# Shaping a nanobody against a Clp R domain-containing protein

The target was a Clp R domain-containing protein from the Terrabacteria group, and the sequence used may represent a single domain of it.

Target sequence: MQEARTSPRMKRVLERAAEIGWVHTGEPFVGTENVLRALVEDQDGIAASVLRELGVTHRIAERLDQIMSSTSYRTPSRTLHVTPPDE

The site lay mainly along a helical stretch from Lys11 to Thr25 and the following loop, Gly26 to Val30, with Thr6, Glu41 and Thr71 also contributing. It offered a mixture of charged and nonpolar side chains.

The binder was a nanobody of 122 residues, with three variable loops (CDR1, CDR2 and CDR3) on a supporting framework. Its residues are numbered sequentially, without an antibody numbering scheme.

Starting nanobody: QVQLQESGGGLVQAGGSLRLSCTTSGFTSSKRTISWFRQAPGEEREFVGAILSRRGITYYADSVKGRFTISRDNAKNTFYLQMNSLKTEDTAVYYCAALYLDDESLTFYSYWGQGTQVTVSS

Each candidate was made from the best design so far, called the baseline, and compared with it. Every structure and every effect on binding came from computation, and none was measured.

## CDR1 and CDR3

The first candidate changed Thr33 to Asn in CDR1. The starting nanobody could not be placed reliably on the target, so the threonine had no assignable partners. Predicted affinity fell. The variant also lacked a dependable position, leaving no contacts to explain the result, and Thr33 stayed.

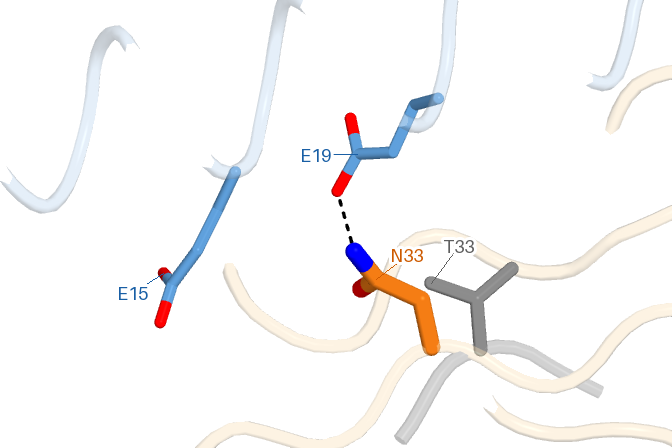
Thr33 to Asn, with the old side chain in gray, the new one in orange, and target Glu15 and Glu19 in blue. Only one of the repeated predictions is pictured each time, with dashes for its possible hydrogen bonds; a bond that most other predictions lack is treated as absent in the text.

The next candidate changed Thr107 to Ala and Phe108 to Val, two CDR3 positions likewise without known partners. Predicted binding was about the same. Val108 rested against target Ala18 and Pro28, while Ala107 grazed target Val82. These contacts brought no clear advantage, and neither change was kept.

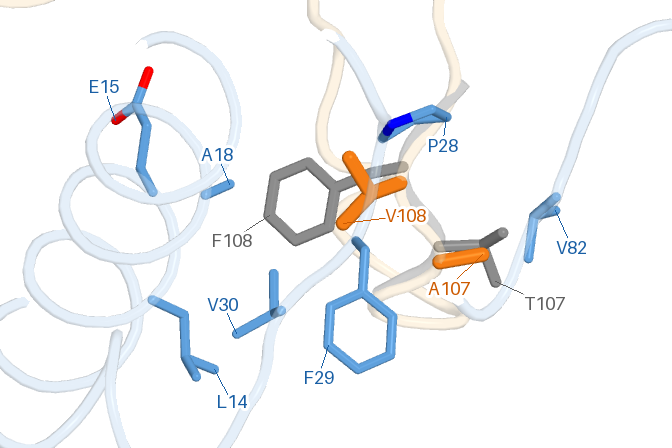
Thr107 to Ala and Phe108 to Val, with target residues including Ala18, Pro28 and Val82.

Another CDR3 pair, Leu101 to Phe and Tyr109 to Leu, was tried on the same unplaced starting design. Predicted affinity rose. Phe101 lay against target Glu15, and Leu109 made only glancing contact with target Pro28. Glutamate has a short hydrocarbon stem that a ring can cover, which may have helped, although the two effects could not be separated. Both changes entered the baseline.

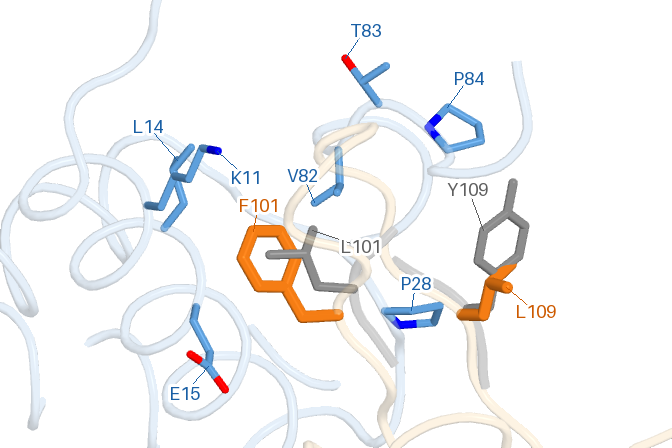
Leu101 to Phe and Tyr109 to Leu, with target residues including Leu14, Glu15 and Pro28.

## The charged side of the target helix

Lys31 to Arg in CDR1 was combined with Arg54 to Thr in CDR2. Lys31 had no consistent partner, whereas Arg54 pressed against target Glu15 and formed a salt bridge with it. Predicted binding was stronger, and both changes were carried forward.

Arg31 now supplied the bridge to Glu15. Thr54 fitted against target Glu15, Arg16 and Glu19, with hydrogen bonding to Glu19 that included a backbone interaction. Nearby, binder Thr33 met Glu19, and binder Arg55 paired with target Glu41 while also approaching the similarly charged target Arg16. A plausible reading is that the shorter threonine let CDR2 settle onto the helix while CDR1 took over the charge pairing, but the gain belonged to the two changes together.

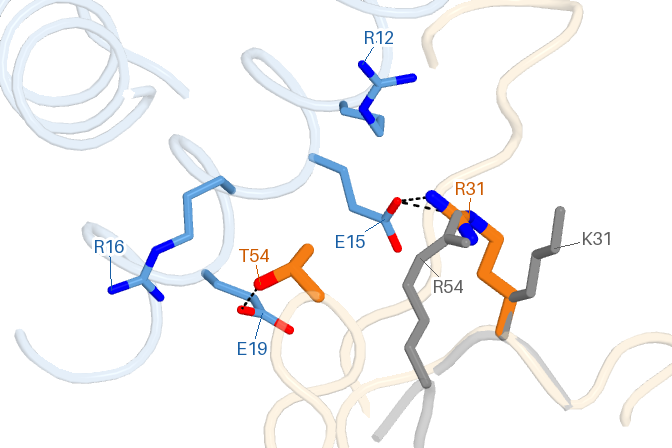
Lys31 to Arg and Arg54 to Thr near target Arg12, Glu15, Arg16 and Glu19, with the old binder laid onto the new pose.

In CDR3, Asp103 to Leu replaced a residue joined to target Lys11 by a backbone hydrogen bond. The change was expected to hurt. Leucine touched Lys11 without that bond, and although binder Phe101 gained target Leu14, binder Thr33 and Thr54 lost packing against the helix. An acidic residue probably suited the neighborhood of the lysine better, and replacing it may have shifted the other loops. Asp103 was retained.

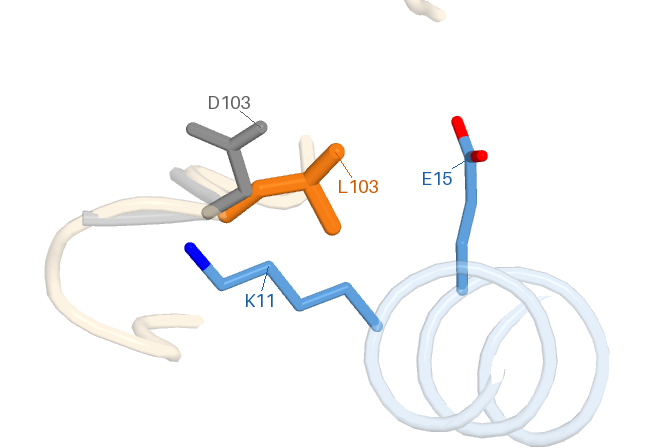
Asp103 to Leu beside target Lys11 and Glu15.

## Around target Trp22

Binder Ser35, in CDR1, formed a hydrogen bond with target Trp22. When a candidate changed Ser35 to Glu, predicted affinity fell sharply. No reliable arrangement of the complex remained, and the change was dropped. Glutamate can accept hydrogen bonds, but its length and charge were probably hard to accommodate beside the bulky indole ring.

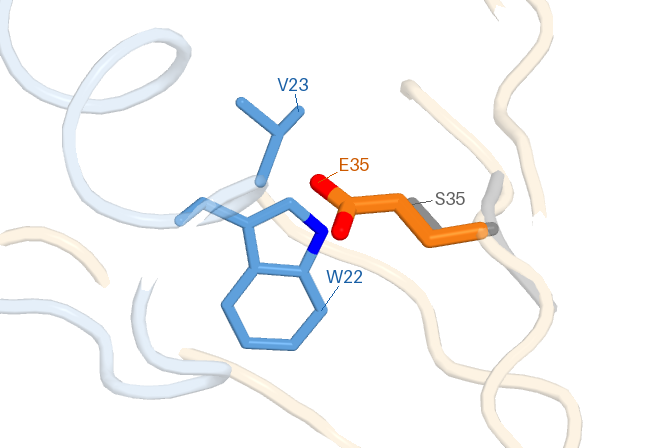
Ser35 to Glu near target Trp22 and Val23, with the variant laid onto the earlier design's pose.

Ser35 to Pro put a compact, uncharged residue in place of the same hydrogen-bonding serine. Predicted binding was much weaker, again without a trustworthy placement. Proline lacks a hydroxyl and constrains the backbone, either of which could have mattered. Together, the two replacements suggested a need for something both small and polar, and serine remained.

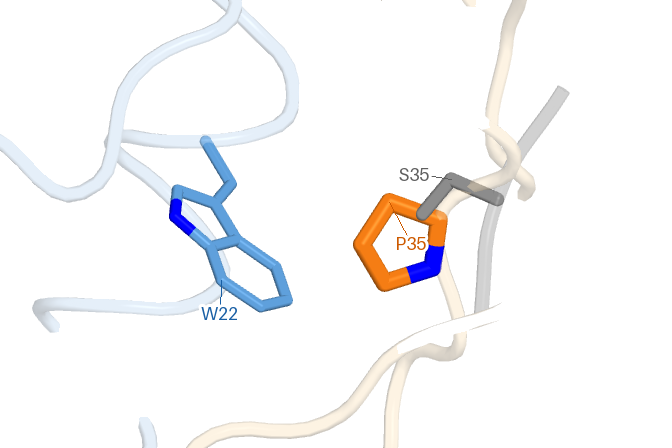
Ser35 to Pro beside target Trp22.

At the base of CDR3, Ala97 to Tyr enlarged a side chain that already touched target Trp22. This was expected to reduce affinity greatly. The variant had no well-defined binding position and was set aside. Aromatic rings often pack well together, but a space that suited a methyl group probably could not hold tyrosine.

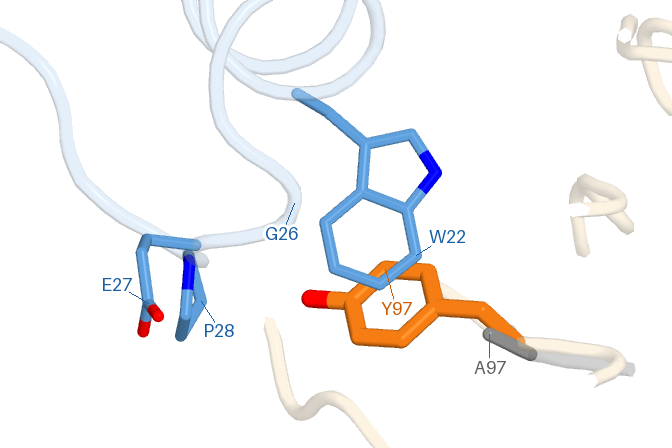
Ala97 to Tyr near target Trp22, Gly26, Glu27 and Pro28, with the variant laid onto the earlier design's pose.

Arg55 to Gln was then paired with Ala97 to Ser. Arg55 had bridged to target Glu41 while lying near target Arg16, and Ala97 had rested on target Trp22. Predicted affinity fell steeply, and the complex could no longer be modelled with confidence. Losing the salt bridge may have outweighed any relief from repulsion, or a hydroxyl may have disturbed the nonpolar contact with Trp22. Neither change was isolated, and neither was kept.

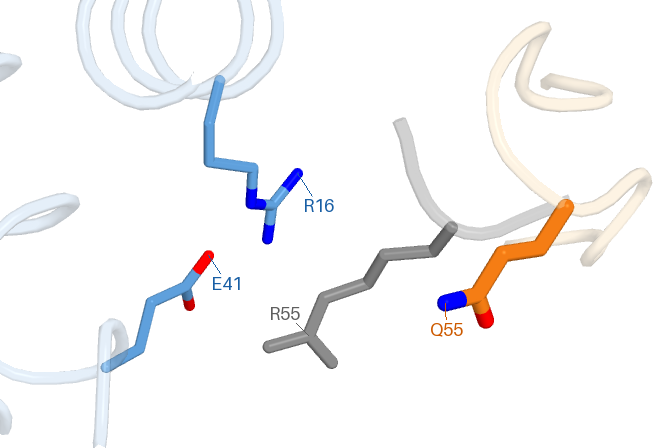
Arg55 to Gln near target Arg16 and Glu41, with the variant laid onto the earlier design's pose.

## Between the target helix and its loop

One candidate changed Phe108 to Val and Ser110 to Gln. Phe108 had covered a nonpolar patch of target Leu14, Ala18, Pro28 and Val30, while Ser110 sat against target Trp22 and Pro28. The pair was expected to hurt severely, and no dependable contacts could be read. Valine may have covered too little of the patch, although it had been tolerated in an earlier pairing, or glutamine may have crowded Trp22. The baseline stood.

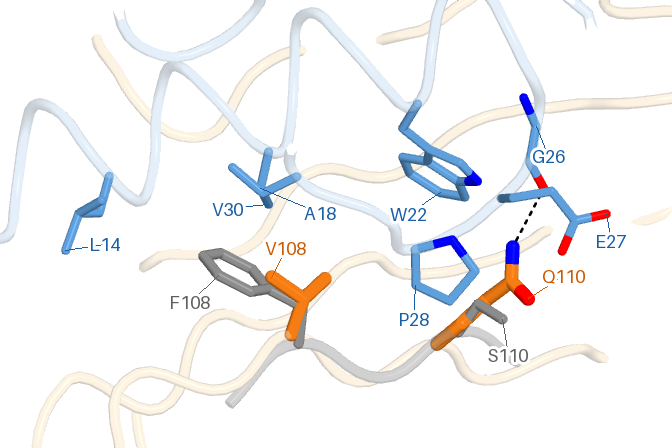
Phe108 to Val and Ser110 to Gln, with target residues including Leu14, Ala18, Trp22 and Pro28.

Thr54 to Arg and Leu99 to Tyr came next. Thr54 had touched target Glu15 and Arg16 and hydrogen-bonded to Glu19, while Leu99 in CDR3 spanned target Ala18, Glu19, Trp22 and Pro28. Predicted binding was far weaker, with the nanobody's position unresolved. Restoring arginine may have undone the hydrogen bonding, and tyrosine may have been too large for the leucine's space. Either could have accounted for the loss, and both were discarded.

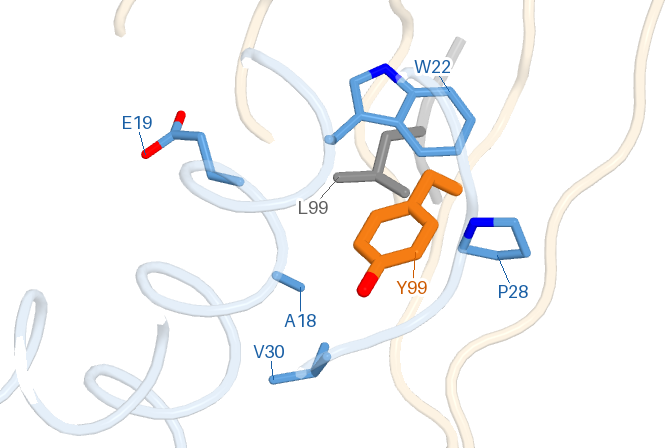
Leu99 to Tyr among target Ala18, Glu19, Trp22, Pro28 and Val30.

## The binder loops along the helix

In CDR2, Ser53 to Trp replaced a residue that hydrogen-bonded to target Glu15 and Glu19 and also had a backbone bond with Glu19. The change was expected to enhance affinity and joined the baseline. Trp53 preserved the backbone bond and lay against Glu15, while binder Glu44 gained contact with target Thr75. Broad packing by the ring probably repaid the lost side-chain hydrogen bonds, which can be worth little where water competes for the same partners.

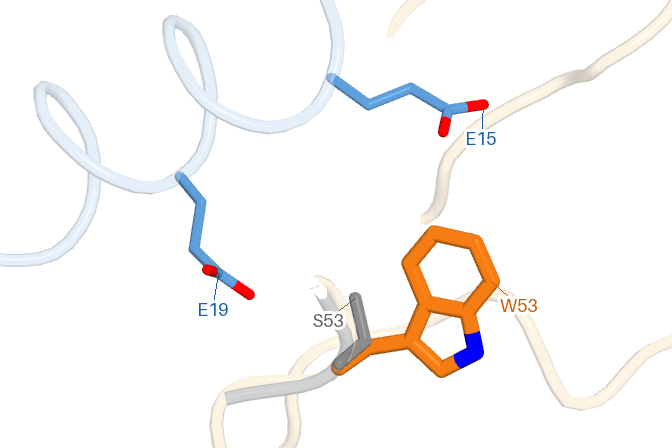
Ser53 to Trp beside target Glu15 and Glu19.

Ile34 to Val was tried together with Phe108 to Pro. Ile34, in CDR1, had no persistent target contact, and Phe108 now touched target Leu14, Glu15, Ala18 and Val30. Predicted affinity fell by a large margin. Pro108 reached only Ala18, Val34 brushed target Trp22, and binder Ser35 gained packing on that ring. Binder Glu44 and Arg55 lost their packing on target Thr75 and Arg16, respectively. These scattered differences suggested a shift in how the nanobody sat, without showing which change caused it. The pair was not adopted.

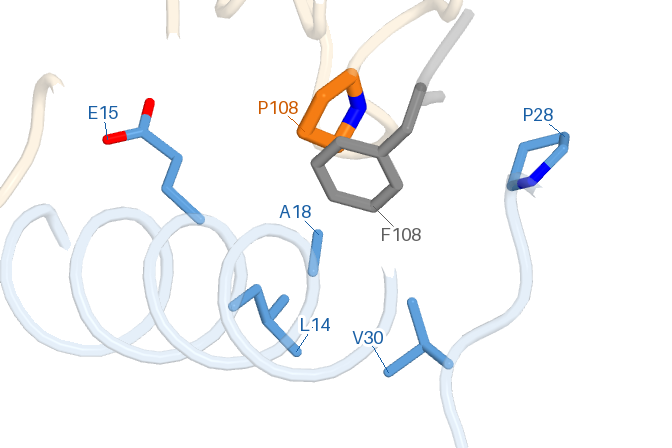
Phe108 to Pro among target Leu14, Glu15, Ala18, Pro28 and Val30.

Ile57 to Asp introduced a charge at a CDR2 position with no regular partner on the target. Predicted binding was essentially unchanged. The aspartate found no partner either, which probably explained the tolerance. The contact between binder Glu44 and target Thr75 disappeared, suggesting that it mattered little. The baseline kept Ile57.

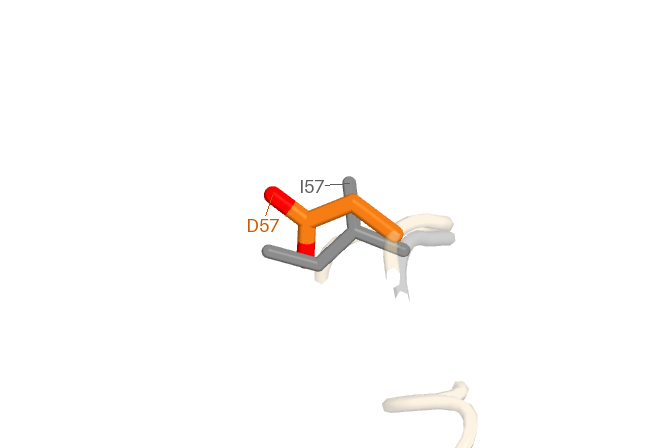
Ile57 to Asp, with no target residue close enough to be drawn.

Another candidate combined Ile34 to Val with Asp103 to Leu. Ile34 still had no steady partner, while Asp103 lay against target Lys11 in a salt bridge, close to the like charge of target Glu15. The combination was expected to reduce affinity substantially and was dropped.

Leu103 touched Lys11 but could not pair with its charge, and Val34 made no lasting contact. Binder Ser35 again gained packing on target Trp22, while binder Thr54 and Arg55 lost theirs on target Arg16. The missing salt bridge probably contributed. Since Leu103 alone had cost less on an earlier baseline, Val34 also came under suspicion.

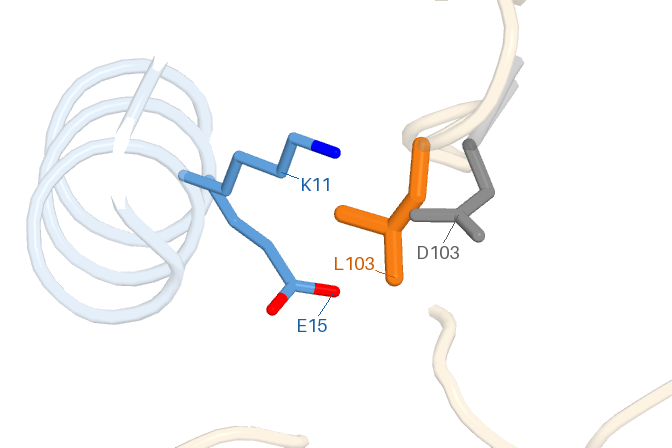
Asp103 to Leu near target Lys11 and Glu15.

## CDR3 beside target Pro28

Ser110 to Gln was tested alone, lengthening the residue that sat against target Trp22 and Pro28. Predicted binding was much weaker, and no convincing complex emerged. Crowding near the tryptophan was again a likely cause. Glutamine could therefore have been enough to explain the earlier loss when it accompanied Val108. Ser110 stayed.

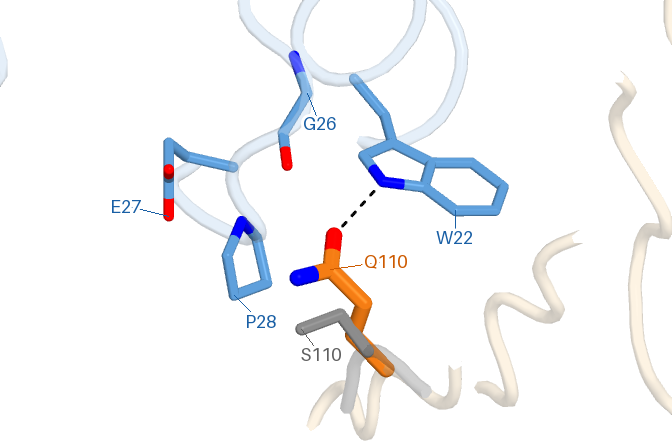
Ser110 to Gln near target Trp22, Gly26, Glu27 and Pro28.

Phe108 to Pro was also tested alone, removing the aromatic ring from target Leu14, Glu15, Ala18 and Val30. Predicted affinity rose, and the change was kept. Pro108 nestled against target Ala18 and Pro28, and binder Phe101 gained contact with Ala18. Proline may have stiffened CDR3 while making room for Phe101.

This candidate differed from the earlier Val34 and Pro108 pair only at position 34. Valine was thus responsible for that pair's predicted loss, perhaps by altering the nanobody's internal packing, as its faint target contact explained little. A useful change had been masked by its companion.

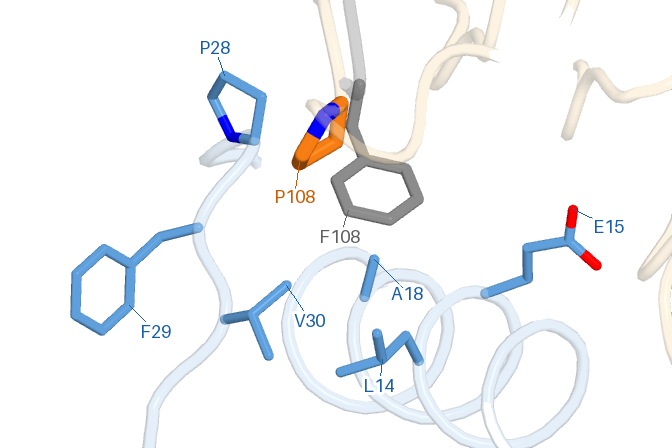
Phe108 to Pro with target Leu14, Glu15, Ala18, Pro28, Phe29 and Val30.

## The whole interface

The candidate with Phe108 to Pro alone was the best overall, with far stronger predicted binding than the start and a confidently modelled interface. It also carried the earlier changes Lys31 to Arg, Ser53 to Trp, Arg54 to Thr, Leu101 to Phe and Tyr109 to Leu.

Final nanobody: QVQLQESGGGLVQAGGSLRLSCTTSGFTSSRRTISWFRQAPGEEREFVGAILWTRGITYYADSVKGRFTISRDNAKNTFYLQMNSLKTEDTAVYYCAALYFDDESLTPLSYWGQGTQVTVSS

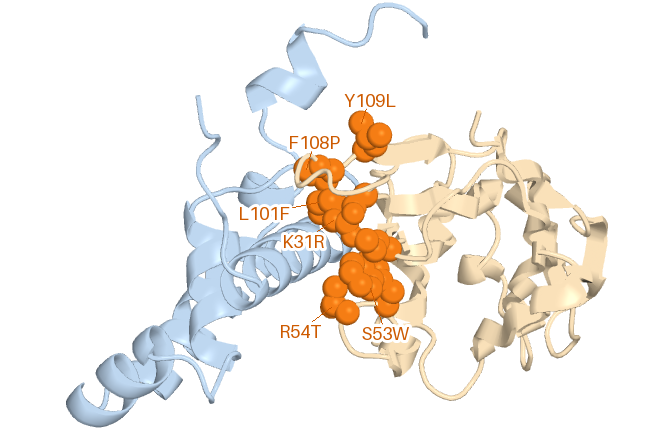
The whole final complex, with the target in pale blue, the binder in pale orange and side chains that differ from the start as orange spheres.

The predictions favored a close fit around target Trp22, made by small polar residues at binder positions 35 and 110, alanine at 97 and leucine at 99. Framework Phe37 and Trp112 completed that enclosure, while framework Phe47 met target Val23 and framework Arg45 paired with target Glu27, though none of these framework residues was varied. Beside target Ala18 and Pro28, the predictions preferred a compact proline at 108 to phenylalanine.

Along the charged helix, the favored design mixed polar bonds with packing. Binder Arg31 paired with target Glu15, which was also covered by aromatic rings at 53 and 101. Short threonines at 33 and 54 hydrogen-bonded to target Glu19, and binder Arg55 reached target Glu41. Support for positions 31, 54, 55, 99 and 101 came only from paired changes and modelled contacts.

The predictions argued against leucine in place of Asp103 and against trimming Ile34 to valine, even though neither retained residue was among the final contacts. Most consistently, they disfavored replacing the small residues at 35, 97 and 110 with larger side chains beside target Trp22.